Tuning an antibody Fv against an Alicyclobacillus DUF2564 protein

The starting design is an antibody Fv that sits across the helices and an adjoining loop of a DUF2564 family protein from Alicyclobacillus. Every structure and binding effect here is a computed estimate, not a measurement.

Target: MPDEPTSMQAQSNLGEAQDSVHKARRAVHQALSNTTETAVLQAENALLKAQNAVSAIADRRMQPAVEEIRNELASVQDQFNQVRFQRPTNG

Starting design: VH: QVQLVQSGAEVKKPGASVKVSCKASGYTFTSYTINWVRQATGQGLEWMGGMYPGSGSTGYAQKFQGRVTMTTNTAISTAYMELSSLRSEDTAVYYCVRDELVIDSGSFYYLTEPWGQGTLVTVSS VL: QSVLTQPPSASGTPGQRVTISCSGSSSNIGSYVVSWYQQLPGTAPKLLIYSNNNRPSGVPDRFSGSKSGTSASLAIGGLQSEDEADYYCAAPDRSLYYHSVFGGGTRLTVL

Backbone model:
């Protein structure tokens, strides 16, 4: 049934997006705390994964849960802008 | 409409300092970086440095390290660039520019717009 | 010294196609997308191309960009007198904390 698989897949996509954004926040926080080239690259990769996961749900519905995840991702991107101005070590 | 409006032209003597302002409107000032780029007459664009108003973080090009300071007053959405120990080769148009890092479909890119109208700083003996 | 290398000048006649090259390295063009800026005389630069070949609203489709390896190219088809300007390429650079580096600029003359 298209509706049931779509509904279950939508819940799974939301969960994957949440997990990806949380991983990105931790990676960016790590890069802020100890700015190494490896930490910055890990934060980049985590942000790309989070953006892709959030984009997978972006066109579907305007729901409070989706809006909250987008806001959290925007907050993580704001923190990454701080990393951009820190001089990496181990470079 | 997103705008960056800069302070007016300045004439300075060698050894002085100049502070250029850049007032932003039409967007959330603390959510985007501001960069400063200069252009000497008949020359290309040269990145001087930038900052993130949301945190106050700054980064300066090596060439300007020790001579440039970038600050903001977030209450009035205004960025400042101060260049000290001016020399004749600092004669240039100084631009502020908004910069958004976009992370999209496996790509990082910058939307570097808008640019301020530019501020001519002339250093003459 | 610009980090990205462009020819200092280019020229063409109305209706012709002109290309402007931009050469970089693995730390910039080789890893990241390219932007192009048009600067008309006496004005601030204006974004012309972003993300290698995307045009902002208001930029005619006769402007196009491409990238291969560590080099990029701007093409201007159907050249018009109003295209007489300076053109700059730019890309993020890993060594500048992903801030853009610029080409030295190409002055396009329409004959």
């Amino acid at each position: 049934m298209p509706d049931e698989p779509t509904s279950m897949q939508a819940q799974s996509n939301l969960g994957e997006a949440q997990d990806s954004v949380h991983k990105a926040r931790r990676a960016v926080h790590q890069a802020l705390s100890n700015t190494t080239e490896t930490a910055v690259l890990q934060a980049e990769n985590a942000l790309l994964k989070a953006q892709n996961a959030v984009s997978a749900i972006a066109d579907r519905r305007m729901q409070p849960a989706v809006e909250e995840i987008r806001n959290e991702l925007a907050s993580v991107q704001d923190q990454f802008n701080q990393v951009r101005f820190q001089r990496p070590t181990n470079g | 409409q997103v705008q960056l409006v800069q302070s007016g032209a300045e004439v300075k003597k060698p050894g002085a300092s100049v502070k250029v302002s850049c007032k932003a409107s039409g967007y959330t000032f603390t959510s985007y970086t501001i960069n400063w780029v200069r252009q000497a007459t008949g020359q290309g664009l040269e990145w001087m440095g930038g900052m993130y108003p949301g945190s106050g973080s700054t980064g300066y090009a090596q060439k300007f390290q020790g001579r440039v300071t970038m600050t903001t007053n977030t209450a009035i959405s205004t960025a400042y660039m101060e260049l000290s120990s001016l020399r004749s080769e600092d004669t240039a148009v100084y631009y502020c520019v908004r910069d958004e890092l976009v992370i999209d479909s496996g790509s990082f890119y910058y939307l570097t717009e808008p640019w301020g109208q530019g501020t001519l700083v002339t250093v003459s003996s | 010294q610009s980090v990205l290398t462009q020819p200092p000048s280019a020229s063409g006649t109305p209706g012709q196609r002109v290309t402007i090259s931009c050469s970089g390295s693995s730390s910039n063009i080789g890893s990241y997308v390219v932007s192009w800026y048009q600067q008309l005389p006496g004005t601030a630069p204006k974004l012309l191309i972003y993300s290698n070949n995307n045009r902002p609203s208001g930029v005619p489709d006769r402007f196009s960009g491409s990238k291969s390896g560590t080099s990029a190219s701007l093409a201007i088809g159907g050249l018009q007198s109003e295209d007489e300007a300076d053109y700059y390429c730019a890309a993020p650079d890993r060594s500048l904390y992903y801030h853009s580096v610029f080409g030295g600029g190409t002055r396009l003359t329409v004959l």

Binder residues carry H: (heavy chain) or L: (light chain) and are numbered sequentially along each chain. Unprefixed residues belong to the target.

CDR-H3 lies against the helices, with H:Ile103 on Leu47, Leu48 and Gln51, and H:Phe108 on Glu44 and Phe80. H:Asp99 forms a salt bridge with Arg84, while H:Tyr52 in CDR-H2 hydrogen-bonds to Asp78. In CDR-L3, L:Tyr97 covers the loop from Gln86 to Pro88 and L:Tyr98 meets Val40. Each variant is built from and compared with the reference, the best design so far.

1. What does H:p.Gly50Phe/H:p.Ile103His do? Result: predicted affinity falls sharply. No reliable pose emerges, so explanations are tentative. Histidine may be too polar for Leu47 and Leu48, and phenylalanine may not fit where H:Gly50 grazes Phe85.

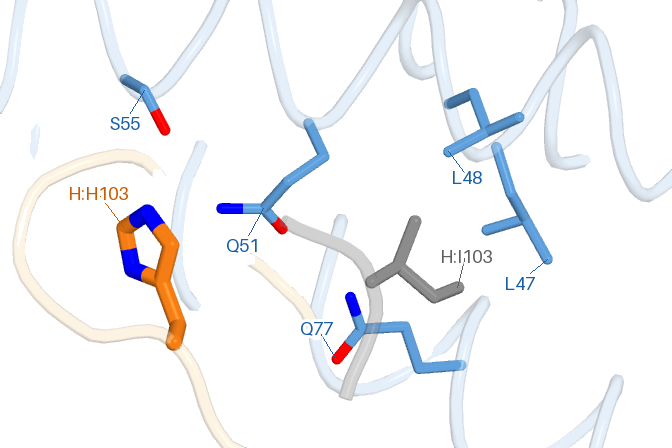
H:p.Ile103His laid onto the reference pose near Leu47, Leu48 and Gln51, with the old side chain gray, the new one orange and target residues blue. In every panel, a dashed line is a polar contact in that particular model; a bond that most other predictions lack is treated as absent in the text.

2. How does H:p.Ser55Leu/H:p.Tyr110His/L:p.Tyr98Lys fare? Result: the predicted effect is strongly negative. The original residues touch Gln82, Arg84 and Val40, respectively, but the variant cannot be placed confidently. A charged lysine beside nonpolar Val40 is one possible cause.

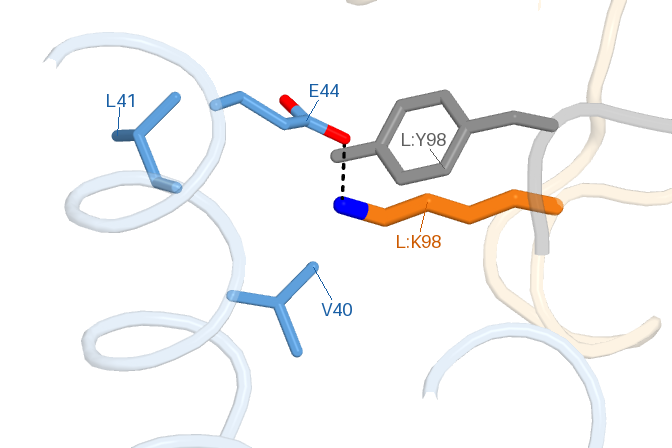
L:p.Tyr98Lys with Val40, Leu41 and Glu44.

3. What about H:p.Met51Trp/H:p.Ile103His/H:p.Ser105Gln? Result: predicted affinity falls steeply. The pose is uncertain. H:Met51 and H:Ser105 only brush the target, so suspicion returns to histidine at H:103, although a bulky tryptophan could also distort CDR-H2.

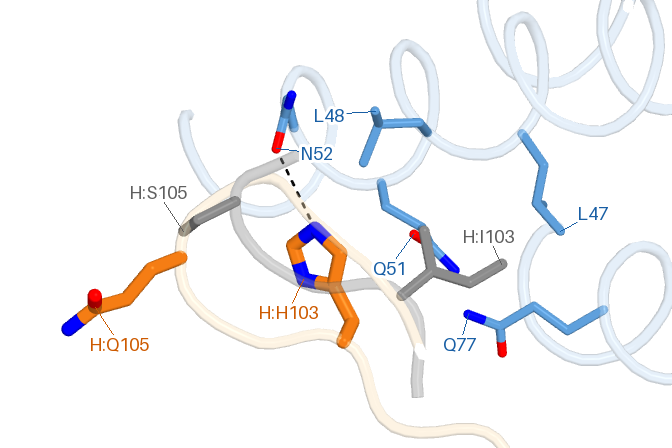
H:p.Ile103His/H:p.Ser105Gln near Leu47, Leu48, Gln51 and Asn52.

4. What follows from H:p.Ser105Arg/L:p.Tyr32Asn? Result: predicted affinity is essentially unchanged, and the reference stays. The old residues skim Asn52 and Glu44, respectively, and neither replacement makes a lasting contact, so little seems to be at stake in this pose.

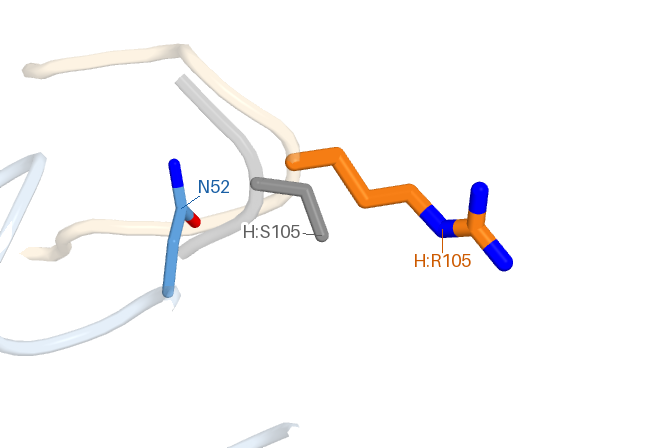
H:p.Ser105Arg beside Asn52.

5. How does H:p.Ser31Tyr/H:p.Phe108Asn compare? Result: the predicted effect is negative. There is no dependable pose to inspect. H:Ser31 hardly reaches Asn81, whereas H:Phe108 rests on Glu44 and Phe80, so trading that ring for a small polar amide plausibly costs packing.

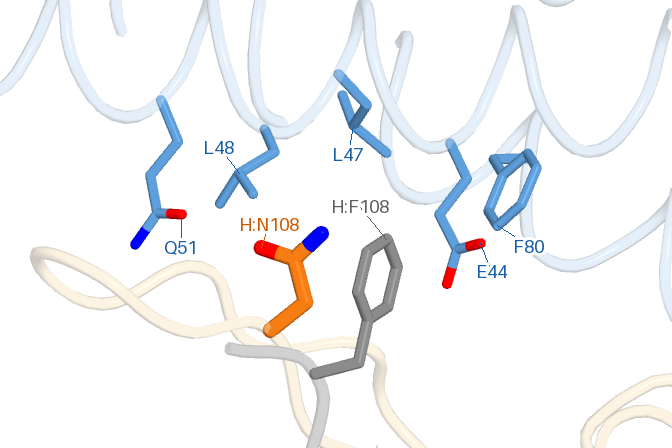
H:p.Phe108Asn with Glu44, Leu47 and Phe80.

6. What happens with L:p.Tyr97Gly/L:p.Tyr98Thr? Result: predicted affinity rises, and this variant becomes the reference. Glycine gives up the tyrosine's hold on the target loop, including a hydrogen bond to Arg87. At L:98, contact moves from Val40 to Arg84, which threonine engages through packing and hydrogen bonds, including a backbone-to-backbone link. H:Trp47 also gains contact with Phe85 as H:Tyr52 and H:Ser57 lose it. Shedding both rings may let CDR-L3 approach Arg84, but neither mutation can be credited alone.

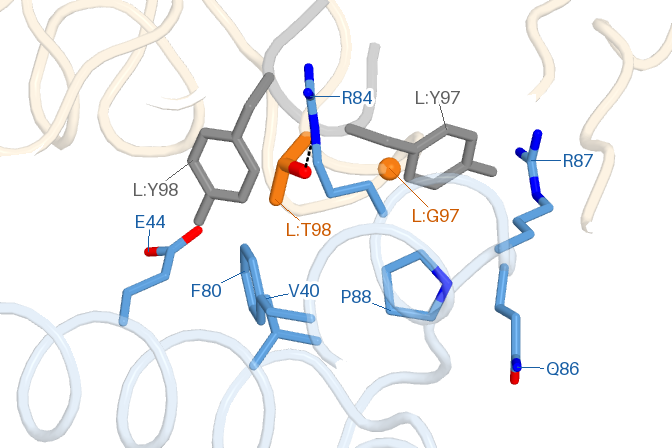
L:p.Tyr97Gly/L:p.Tyr98Thr with Val40, Arg84, Gln86, Arg87 and Pro88.

7. Where does H:p.Ile103Gln/L:p.Thr98Gln lead? Result: predicted affinity falls. H:Gln103 loses isoleucine's contact with Leu48. L:Gln98 reaches Val40 and keeps backbone bonding to Arg84, but lacks threonine's side-chain hydrogen bond. Either loss could matter.

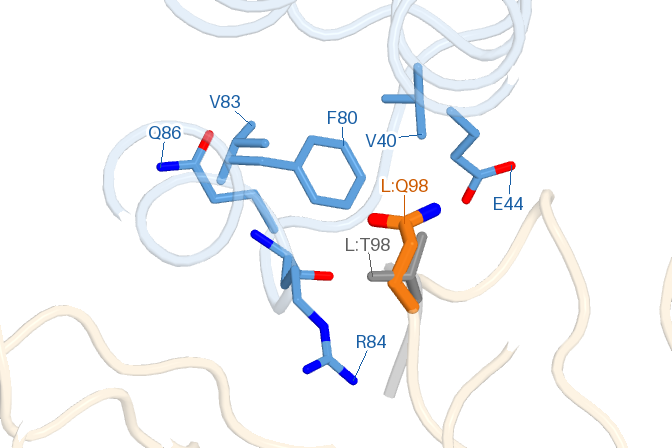
L:p.Thr98Gln among Val40, Glu44, Arg84 and Gln86.

8. And H:p.Tyr52His/L:p.Thr98Gln? Result: the predicted effect is negative. The shorter H:His52 still touches Asn81 but no longer bonds to Asp78. L:Gln98 gains a hydrogen bond to Glu44, apparently too little to offset that loss and the missing threonine hydroxyl at Arg84.

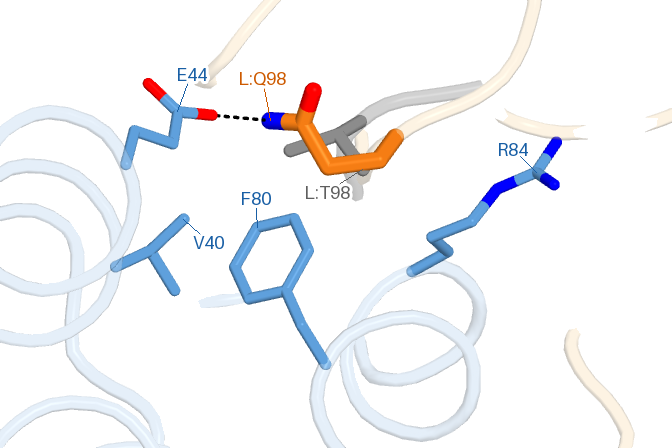
L:p.Thr98Gln with Val40, Glu44, Phe80 and Arg84.

9. What does H:p.Ile103Val/L:p.Tyr32Ile bring? Result: a fall in predicted affinity. Valine loses touch with Leu47. In the current reference, L:Tyr32 of CDR-L1 hydrogen-bonds to Glu44, which isoleucine's side chain cannot do. That bond may explain why replacing this tyrosine looks costlier than in variant 4, even though L:Arg94 picks up a salt bridge to Glu44.

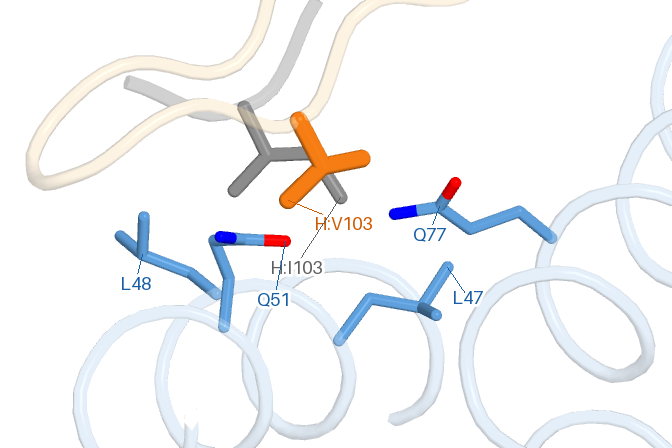
H:p.Ile103Val against Leu47, Leu48, Gln51 and Gln77.

10. How does H:p.Ile103Val/H:p.Phe108Leu turn out? Result: the predicted effect is positive, and both mutations carry forward. Each smaller side chain touches less: valine keeps Gln51, and leucine keeps Glu44 and Leu47 while leaving Phe80. Elsewhere, H:Tyr110 gains a hydrogen bond to Glu44, H:Asn35 meets Phe85 and H:Tyr52 regains Gln82. A slimmer but still hydrophobic CDR-H3 may let the surrounding interface settle closer.

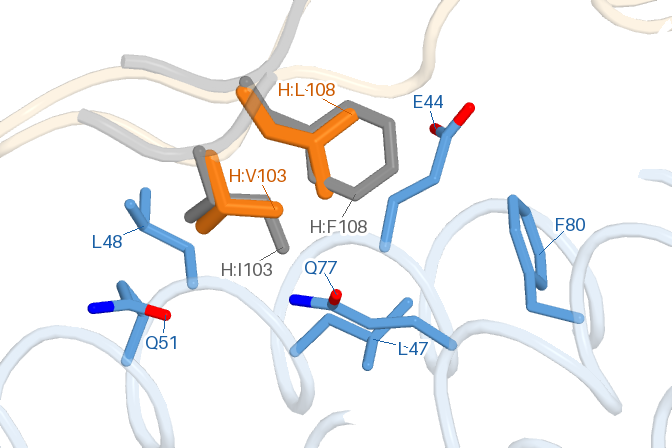
H:p.Ile103Val/H:p.Phe108Leu with Glu44, Leu47, Gln51 and Phe80.

11. What comes of H:p.Tyr52Leu/H:p.Gly106Tyr? Result: predicted affinity falls. H:Leu52 contacts Asn81 and Phe85 but has no hydroxyl to offer Asp78, echoing variant 8. The added ring at H:106 merely grazes Leu48, and the bond between H:Tyr110 and Glu44 disappears.

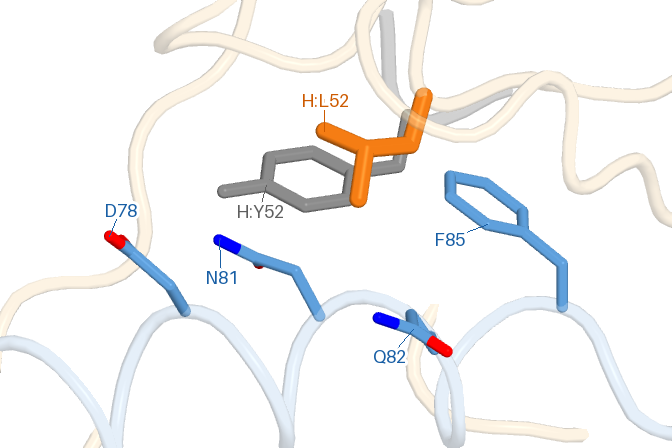
H:p.Tyr52Leu with Asp78, Asn81, Gln82 and Phe85.

12. What is the effect of H:p.Leu108Met/L:p.Thr98Tyr? Result: a large fall in predicted affinity. The restored tyrosine touches Val40 and Arg84 and bonds to Glu44, but threonine's hydrogen-bond network with Arg84 is gone. Methionine swaps Leu47 for Leu48 and Phe80. Since it preserves hydrophobic contact, the lost network seems the likelier cause.

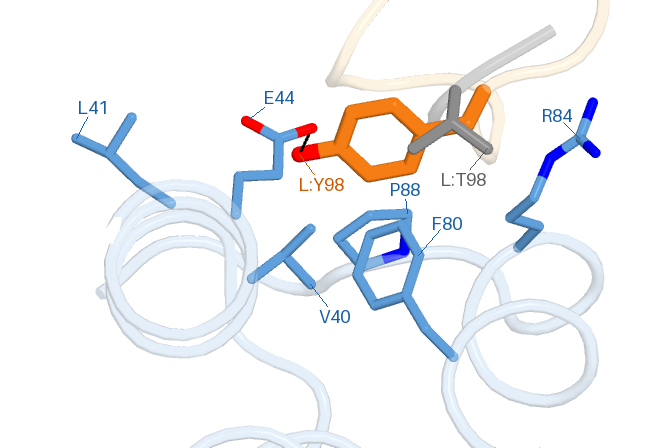
L:p.Thr98Tyr near Val40, Glu44 and Arg84.

13. How about H:p.Asp104Glu/H:p.Ser105Pro/L:p.Arg94Ser? Result: predicted affinity rises, making this the new reference. Where arginine only skims Glu37, the compact L:Ser94 hydrogen-bonds to it and also lies against Leu41. H:Pro105 meets Ser55 and may stiffen CDR-H3, while H:Glu104 stays peripheral. Their contributions cannot be separated.

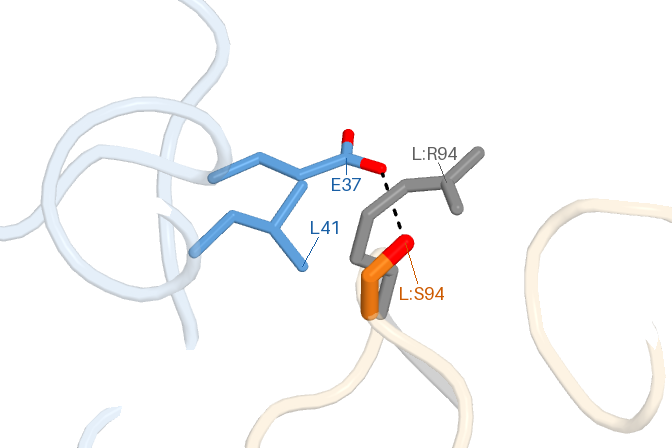
L:p.Arg94Ser beside Glu37 and Leu41.

14. What does H:p.Val103Ile/L:p.Ser94Arg/L:p.Thr98Gly change? Result: the predicted effect is strongly negative. Isoleucine recovers Leu47 and Leu48, and arginine forms a salt bridge with Glu37, yet L:Gly98 scarcely reaches Arg84. Losing threonine's bonds may outweigh those additions, though the two reversions could carry costs of their own.

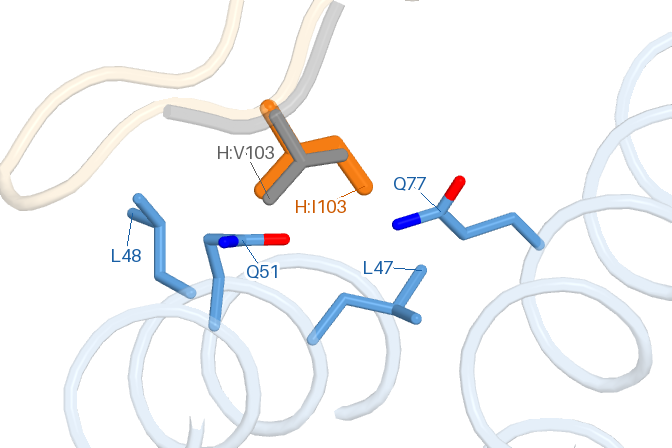
H:p.Val103Ile with Leu47, Leu48, Gln51 and Gln77.

15. How does H:p.Leu101Tyr/L:p.Ser94Arg perform? Result: predicted affinity falls a long way. H:101 shifts from Gln77 to Phe80 and Arg84, while H:Val103, H:Leu108 and H:Tyr110 all lose packing, suggesting that the ring crowds CDR-H3. Arginine pairs with Glu37 but gives up serine's contact with Leu41.

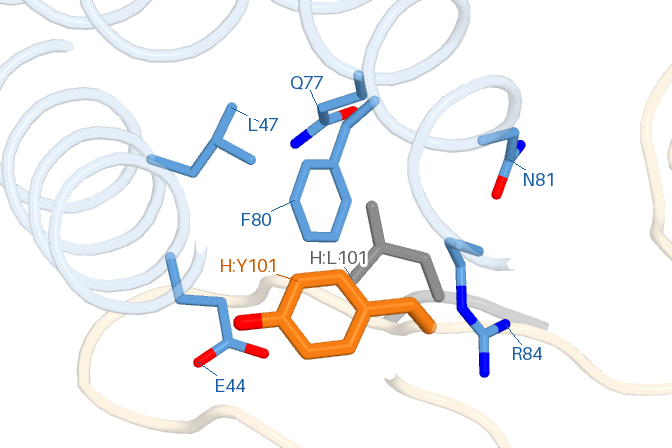
H:p.Leu101Tyr among Gln77, Phe80 and Arg84.

16. What happens with H:p.Val103Thr/H:p.Pro105Gln/L:p.Ser94Glu? Result: the predicted effect is large and negative. No trustworthy pose is found. Glutamate at L:94 could repel Glu37, and the polar heavy-chain replacements may weaken packing against Gln51, Gln77 and Ser55.

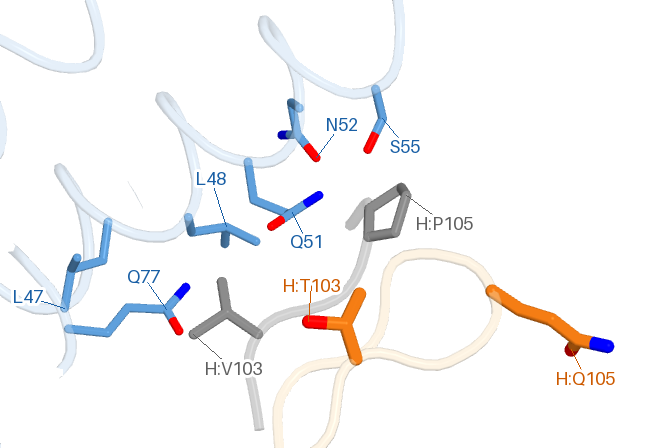
H:p.Val103Thr/H:p.Pro105Gln laid onto the reference pose near Gln51, Ser55 and Gln77.

17. Where does H:p.Tyr110Phe/L:p.Gly97His lead? Result: predicted affinity falls sharply. Without the hydroxyl, H:Phe110 cannot hydrogen-bond to Glu44, and it also leaves Phe80. L:His97 adds contacts with Val40 and Arg84, but H:Trp47 parts from Phe85 and H:Pro105 from Ser55. The missing bond, the added bulk or both may unsettle the fit.

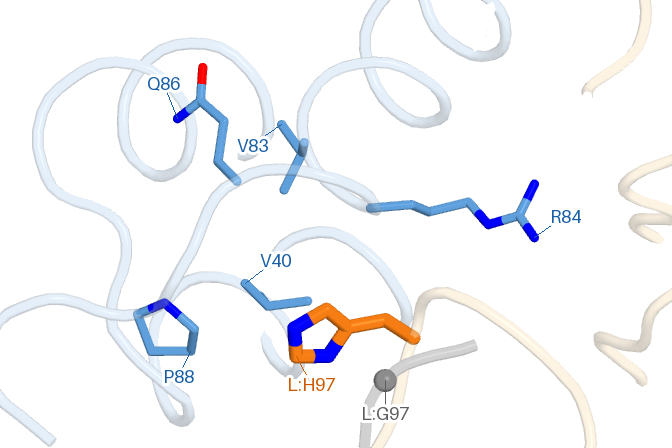
L:p.Gly97His near Val40, Arg84 and Gln86, with the old binder laid onto the new pose.

The best design overall is variant 13, with predicted affinity far above that of the start. It carries H:p.Ile103Val/H:p.Asp104Glu/H:p.Ser105Pro/H:p.Phe108Leu and L:p.Arg94Ser/L:p.Tyr97Gly/L:p.Tyr98Thr.

Final design: VH: QVQLVQSGAEVKKPGASVKVSCKASGYTFTSYTINWVRQATGQGLEWMGGMYPGSGSTGYAQKFQGRVTMTTNTAISTAYMELSSLRSEDTAVYYCVRDELVVEPGSLYYLTEPWGQGTLVTVSS VL: QSVLTQPPSASGTPGQRVTISCSGSSSNIGSYVVSWYQQLPGTAPKLLIYSNNNRPSGVPDRFSGSKSGTSASLAIGGLQSEDEADYYCAAPDSSLGTHSVFGGGTRLTVL

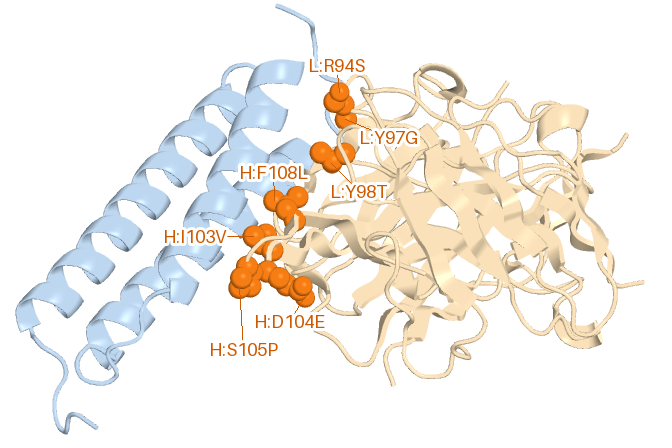
The final complex, with the target pale blue, the binder pale orange and side chains that differ from the start as orange spheres.

The predictions favor a binder organized around Arg84, with a salt bridge from H:Asp99 and hydrogen bonds from a compact threonine at L:98, next to glycine at L:97. They also favor hydroxyls facing the target's acidic residues: H:Tyr52 at Asp78, H:Tyr110 and L:Tyr32 at Glu44, and L:Ser94 at Glu37. Phe85 is cradled by H:Thr33, H:Asn35, H:Trp47 and L:His99.

Along the helices, the modelled preference is for modest nonpolar side chains: leucine at H:101 and H:108, valine at H:103 and proline at H:105. The predictions argue against polar residues at H:103 or H:108, rings at H:101, L:97 or L:98, and long charged residues at L:94. Because every variant combines mutations, these preferences for individual positions remain inferences.